Side-chain substitutions in a minibinder against an archaeal DUF3194 protein

The binder covers a pair of β-strands and parts of the neighboring helices on a DUF3194 domain-containing protein from a Candidatus Helarchaeota archaeon. This surface mixes exposed strand edges, hydrophobic patches and many acidic side chains. All structures and binding effects here are model predictions, and experiments might show otherwise.

Target sequence: MSHKASFSIQNLSTEEIEELLFQAEEHARDYIQKQIPPKELKTLDIVIEYNSDELQIECVIDLELIKRSKHNPKKVTDEAIQKIFDLIEIELQKRIS

Starting minibinder, 93 residues: NEIEVTVLPSGTVLIIIEDGPRLYLVAQFPNAAEPPDESAAAFRARRIERARAMIARMEEFRRQAEAEGSDEYEYRRSSGRIIRGRRQRFANQ

Structure prediction before any mutation:
């Protein structure tokens, strides 16, 4: 029985990290734009940072909707951020032996 | 600010911080340099402090990008810091 005690992002190359961040960002953008009609969106800022010294990934999502939108931007953003982390975990698992 | 800290079975610590319209997620992966014999309170405070420091750096980056009029950002350092993002602006119909 193979056992992966834990994932280590330290094993990824710079190129693998860049691809992971790109995939995660696009995944979140796709999710948000499927949940909210384009005409209700004003701005969507997504930034992801990896810091190898501290072994951290940070994601910020700053979503602004038009005033008359009935959607809850915090709810959609919370869902999108969860999608980002889920994707990161899945992709990291694929790359560990 | 609302702060949520979750420790996953993998050992990854997730910290979610709400600040107005912005939602931050900081994933802190396990490493061998963890302090031994750390209390739960000290552990939580240290991880939150690290997350806040990273958030401050990202917000400074975002402020500078806005001042330069840049809607696309990529920043790479030799030490392995990689920042990417995009501010997307939508035309109203």
């Amino acid at each position: 029985m193979s056992h992966k005690a834990s994932f280590s992002i330290q094993n990824l190359s710079t190129e693998e990290i860049e691809e992971l961040l790109f995939q995660a960002e696009e995944h979140a953008r796709d999710y948000i734009q499927k949940q909210i009609p384009p005409k209700e969106l004003k701005t969507l800022d997504i930034v992801i940072e990896y810091n190898s010294d501290e072994l951290q990934i940070e994601c910020v999502i700053d979503l602004e909707l038009i005033k008359r939108s009935k959607h809850n931007p915090k709810k959609v953003t919370d869902e999108a951020i969860q999608k980002i982390f889920d994707l990161i975990e899945i992709e990291l698992q694929k790359r560990i032996s | 600010n609302e702060i949520e800290v979750t420790v996953l079975p993998s050992g990854t610590v997730l910290i979610i911080i709400e600040d107005g319209p912005r939602l931050y997620l900081v994933a802190q992966f396990p490493n061998a340099a963890e302090p031994p014999d750390e209390s739960a309170a000290a552990f939580r405070a240290r991880r939150i402090e690290r997350a806040r420091a990273m958030i401050a750096r990202m917000e400074e980056f975002r402020r500078q990008a806005e001042a330069e009029g840049s809607d696309e950002y990529e920043y790479r350092r030799s030490s392995g810091r990689i920042i990417r993002g995009r501010r997307q602006r939508f035309a109203n119909q």

Binder strand 3 initially pairs with the target strand around C59, strand 5 pairs with the one around I46, and helix 1 lies across both. Each round makes substitutions in the reference, the best design so far.

Round 1 introduces F29M and G85Y, and the result is a better predicted binder. The old phenylalanine lay against target I9, L55, I57 and L92, whereas methionine meets M1, Q56, I57 and F85. In strand 5, tyrosine replaces a glycine that made little contact, covering target V47 and hydrogen-bonding to D45. A ring tipped with a hydroxyl plausibly suits this hydrophobic and acidic pair. Strand 3 also slides two residues along the target, so neither substitution can take sole credit. Both enter the reference.

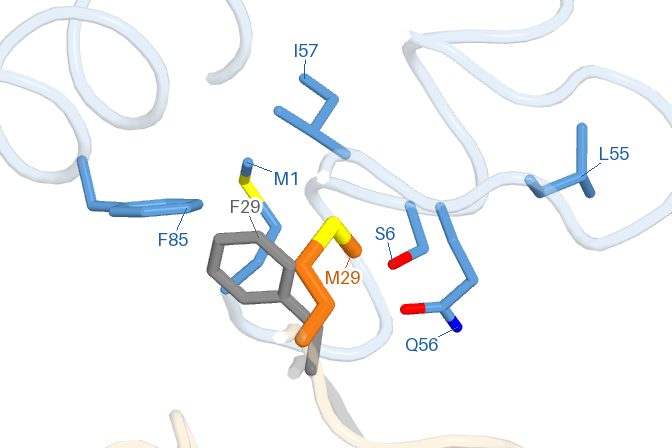
F29M near target M1, I57 and F85, with the old binder laid onto the new pose, the old side chain gray, the new one orange and target residues blue. Here and below, any dashes link polar atoms that lie close in one sampled model; the text counts only contacts that most of the models share.

Round 2 combines A27Y, Y85L and F90W, giving a poorer predicted binder. Tyrosine at strand 3 position 27 keeps alanine's contacts with target I81 and F85 and adds hydrogen bonds to T77 and D78, but the pose shifts. Leucine cannot hydrogen-bond to target D45. Near the end of strand 5, tryptophan touches only target K42, where phenylalanine also reached Q33, P38, L41, T43 and L44. These losses may outweigh the new bonds.

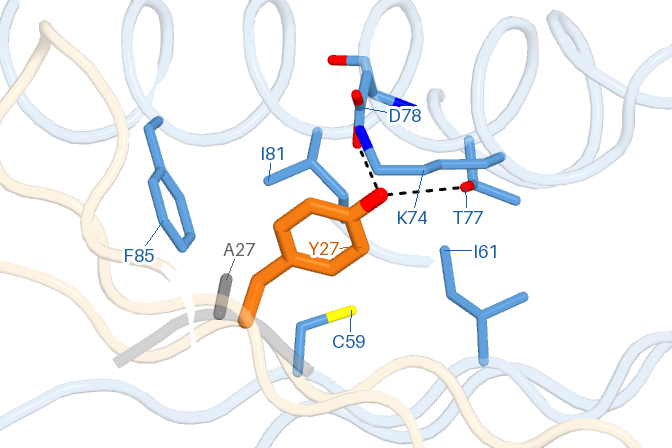
A27Y beside target T77, D78, I81 and F85.

With R76S and Y85K, round 3 yields a poorer predicted binder. Serine in strand 4 gives up arginine's salt bridge to target E18 and its contact with T14. Lysine still touches target V47 but, despite its charge, does not replace tyrosine's bond to D45. Either loss could matter.

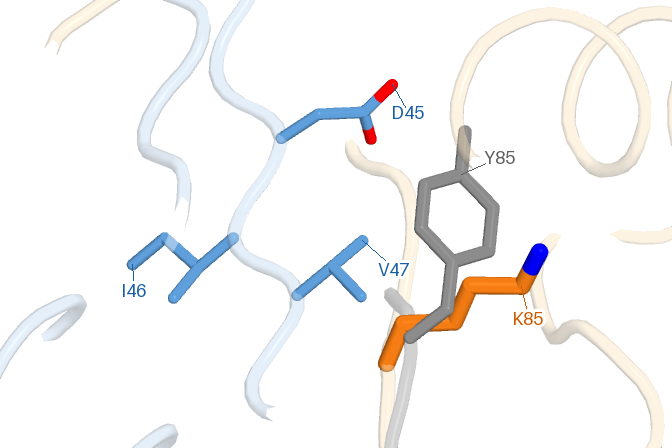
Y85K beside target D45, I46 and V47.

The round 4 variant, I16D with A27L, is a poorer predicted binder. Aspartate in strand 2 turns a packing contact with target K74 into a salt bridge, while binder E4 loses its own bridge to that lysine. The backbone at position 27 now pairs with target I57 instead of C59, as in the starting design. Both larger residues tried here accompany a rearrangement, suggesting limited room.

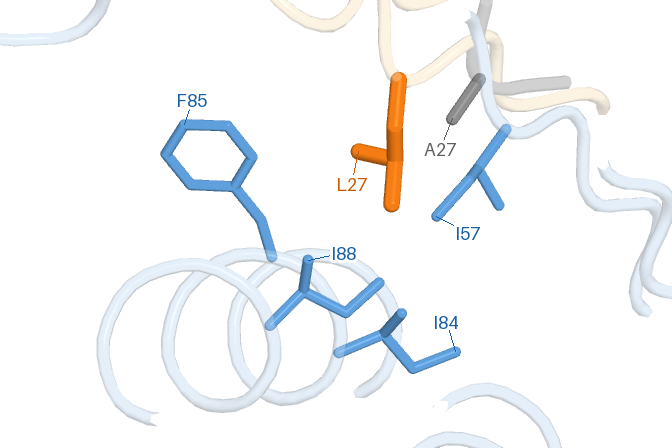
A27L near target I57 and F85, with the old binder laid onto the new pose.

In round 5, F61L and R87Y make a much poorer predicted binder. Phenylalanine in helix 1 rested on target V47, which the smaller leucine hardly reaches. In strand 5, tyrosine lies against target D45, where arginine made little contact. Reduced cover over V47 may contribute, though these modest changes do not readily explain so large a drop.

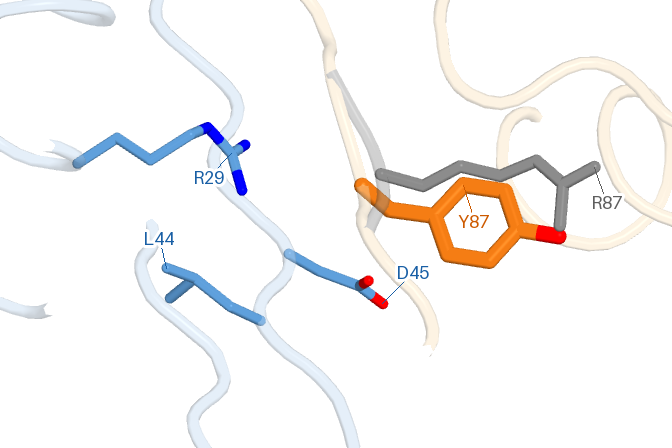
R87Y near target R29, L44 and D45.

Round 6 tests E18D, L25F and Y85I, which together give a poorer predicted binder. Binder position 18, in strand 2, contributes little contact either way. In strand 3, leucine fitted against target T77, D78 and I81, but phenylalanine meets K74 and T77, leaving the hydrophobic I81. Isoleucine retains target V47 without bonding to D45. Every replacement of binder Y85 has lost that bond, although always alongside other substitutions.

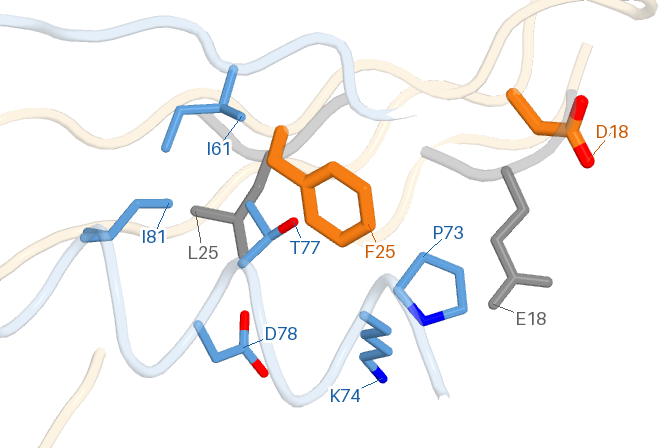
L25F and E18D, with target K74, T77, D78 and I81.

Round 7 alters strand 3 with L23V, Y24H and Q28R, producing a better predicted binder. Valine keeps leucine's contacts with target P73 and K74 but releases T77. Histidine adds a hydrogen bond to target D62, which tyrosine only touched. Where glutamine hydrogen-bonded to target E58, arginine forms salt bridges with E54 and E58. Binder P21 also gains backbone pairing with target L65. A closer match to this acidic strand and longer pairing may both help. All three substitutions join the reference.

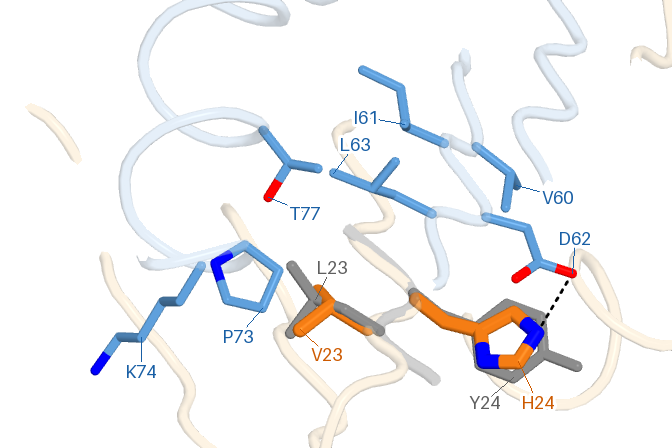
L23V and Y24H near target D62, L63, P73 and K74.

A much poorer predicted binder comes from round 8's P21D, M58R and I83A. In the loop before strand 3, aspartate loses proline's backbone pairing with target L65 and brings a negative charge near E64. Methionine in helix 1 spanned target D45, I46, V47, V60 and D62. Arginine forms salt bridges with both aspartates but leaves I46 and V60, perhaps a poor exchange for hydrophobic packing. Alanine in strand 5 still touches target E49, as isoleucine did.

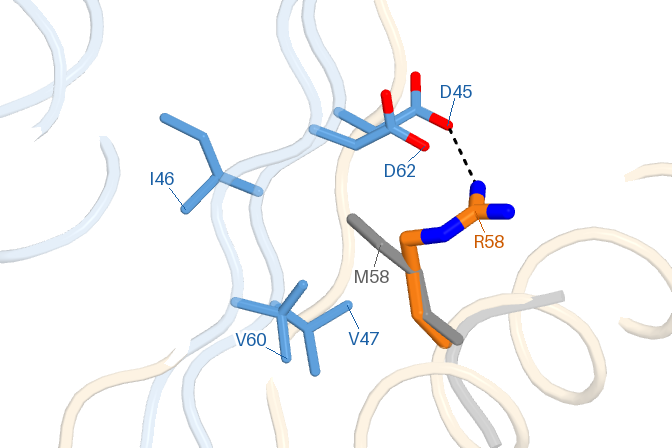
M58R among target D45, I46, V47, V60 and D62.

Round 9 pairs H24V with I83A, and the design is an essentially unchanged predicted binder. Valine touches target D62 without histidine's hydrogen bond, and alanine remains against E49. Neither that bond nor the bulk of binder I83 appears essential. The reference stays as it is.

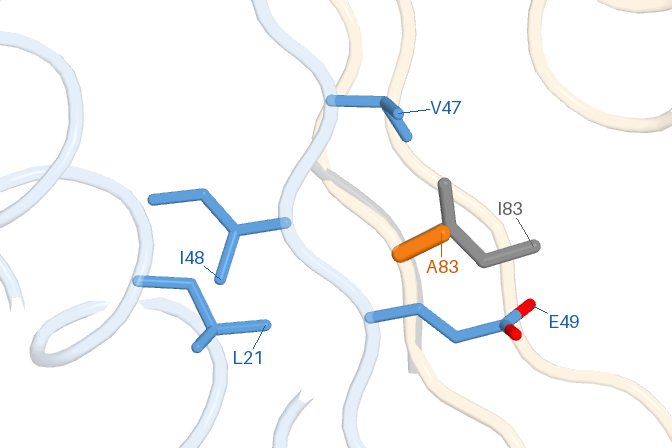
I83A near target V47, I48 and E49.

N31G and M58R, in round 10, give a poorer predicted binder. Loop position 31 only grazes target Q56 with either residue. Arginine again trades contact with target I46 and V60 for salt bridges, and binder Y85 loses its bond to D45. This points toward M58R, although glycine could also loosen the loop.

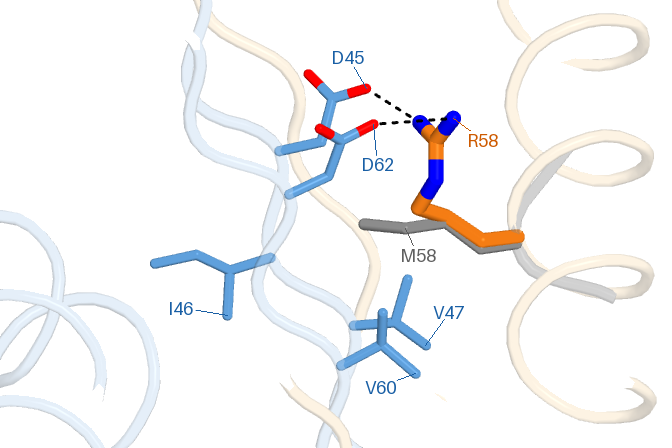
M58R with target D45, V47, V60 and D62.

Round 11 brings A27Y and R86Y, and the variant is a much poorer predicted binder. Tyrosine at 27 contacts target I81 and F85 as alanine did, but binder T12 loses F85 and P21 loses its pairing with L65, consistent with crowding. In strand 5, tyrosine removes the like-charge approach of arginine to target R29 and adds packing on L44 and I46. It also loses a backbone hydrogen bond to R29. The two effects cannot be separated.

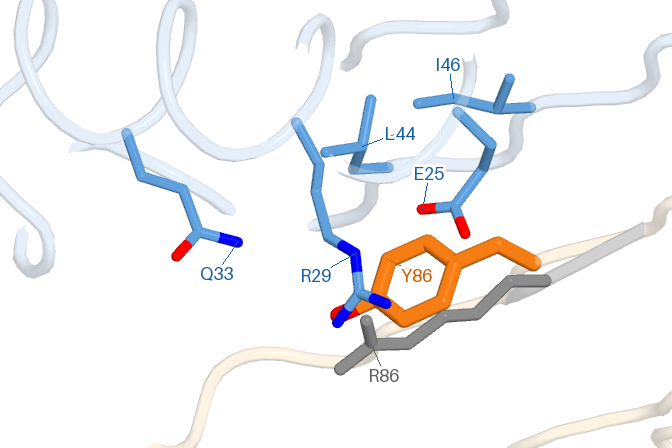
R86Y near target E25, R29, L44 and I46.

In round 12, P21D and M58R yield a much poorer predicted binder. Aspartate keeps the pairing with target L65 this time and touches K67, while arginine makes the same exchange of packing for salt bridges. The large drop in round 8 therefore requires neither I83A nor broken pairing at L65.

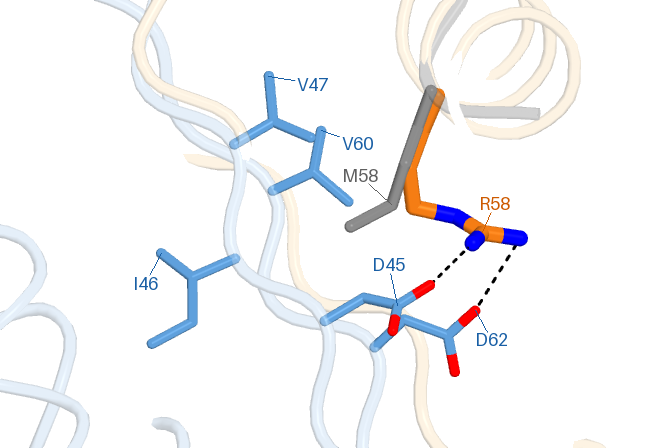
M58R near target D45, I46, V60 and D62.

Round 13 combines P21D, H24V and M58R into a poorer predicted binder. Aspartate retains the pairing with target L65, valine loses the hydrogen bond to D62, and arginine again leaves I46 and V60. The contacts do not explain why adding H24V softens the drop seen in round 12.

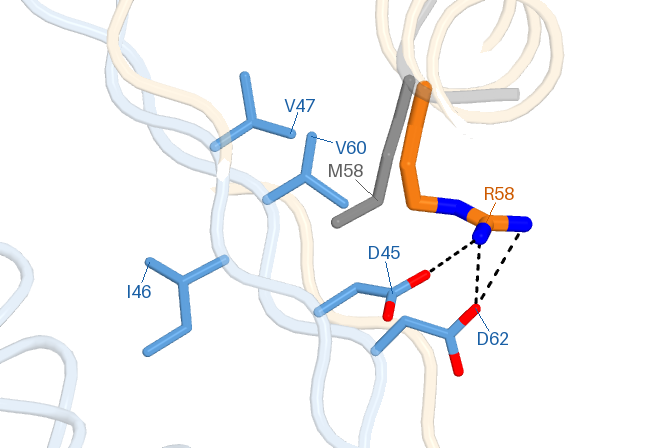
M58R beside target D45, V47 and D62.

With R22A and R86Y, the round 14 design is a much poorer predicted binder. Alanine in strand 3 removes arginine's salt bridge to target D62 and its packing on E64, and neighboring P21 loses its pairing with L65. Tyrosine again gains target L44 and I46 but loses the hydrogen bond to R29. Both ends of the interface may be weakened.

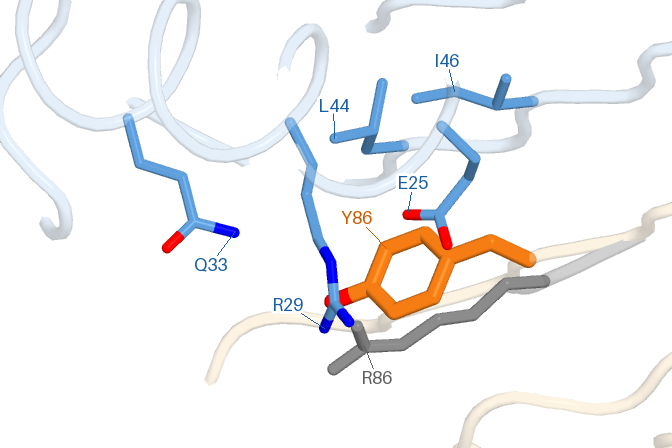
R86Y with target E25, R29, Q33 and I46.

Round 15 changes strand 5 through I82A and R86Y, giving a much poorer predicted binder. Isoleucine nestled among target T14, I17, E18 and Y50 and paired with the Y50 backbone. Now the pose shifts, and neither substituted position holds any lasting contact. Since R86Y stayed on the target in its other combinations, the isoleucine probably anchors this strand.

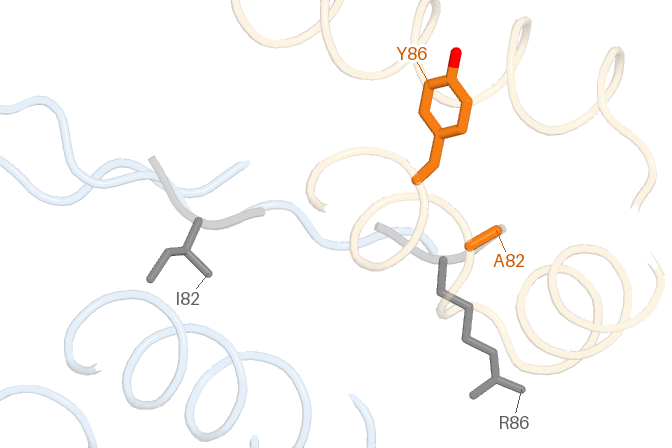
I82A and R86Y, with the old binder laid onto the new pose and no target residue close enough to draw.

Round 16 introduces R28I and R89H, leaving a comparable predicted binder. Isoleucine gives up the salt bridges to target E54 and E58. Histidine in strand 5 keeps contact with target T43 but loses the bridge to D45. These bridges seem dispensable, which cautions against crediting Q28R alone for round 7. Neither substitution is retained.

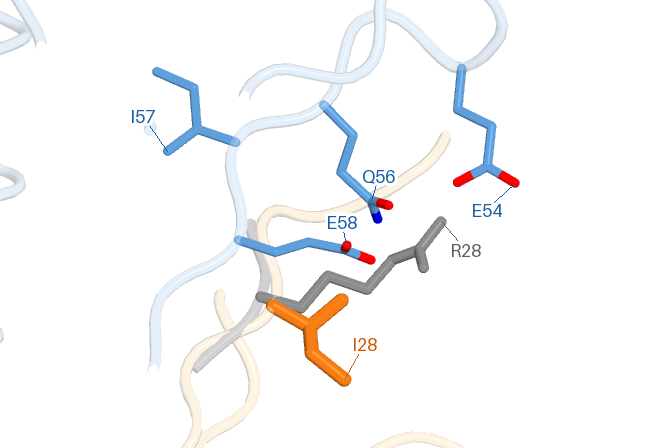
R28I near target E54, Q56, I57 and E58.

The best design overall is the round 7 reference, a far better predicted binder than the start. It carries L23V, Y24H, Q28R, F29M and G85Y.

Final sequence: NEIEVTVLPSGTVLIIIEDGPRVHLVARMPNAAEPPDESAAAFRARRIERARAMIARMEEFRRQAEAEGSDEYEYRRSSGRIIRYRRQRFANQ

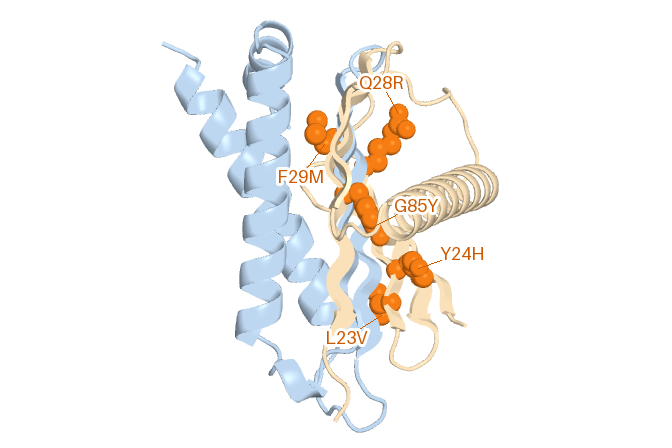
The final complex, with the target pale blue, the binder pale orange and side chains that differ from the start as orange spheres.

For this target, the predictions favor backbone pairing along both strand edges, supported by well-fitted hydrophobic side chains. In binder strand 3, that means a small residue at 27 facing target I81 and F85, leucine at 25 against I81, and arginine at 22 toward D62. In helix 1, they favor M58 and F61 over target V47. In strand 5, they favor I82 beside target I17 and Y50, Y85 bonding to D45, R86 beside E25 and R29, and F90 against L41 and L44. Binder positions 24, 28, 83 and 89 appear more tolerant.

Because substitutions came in groups, these preferences are inferences. The predictions argue against bulk at binder position 27, aspartate at 21, tyrosine at 86, shrinking I82, and exchanging the packing of M58 for salt bridges, even on so acidic a surface.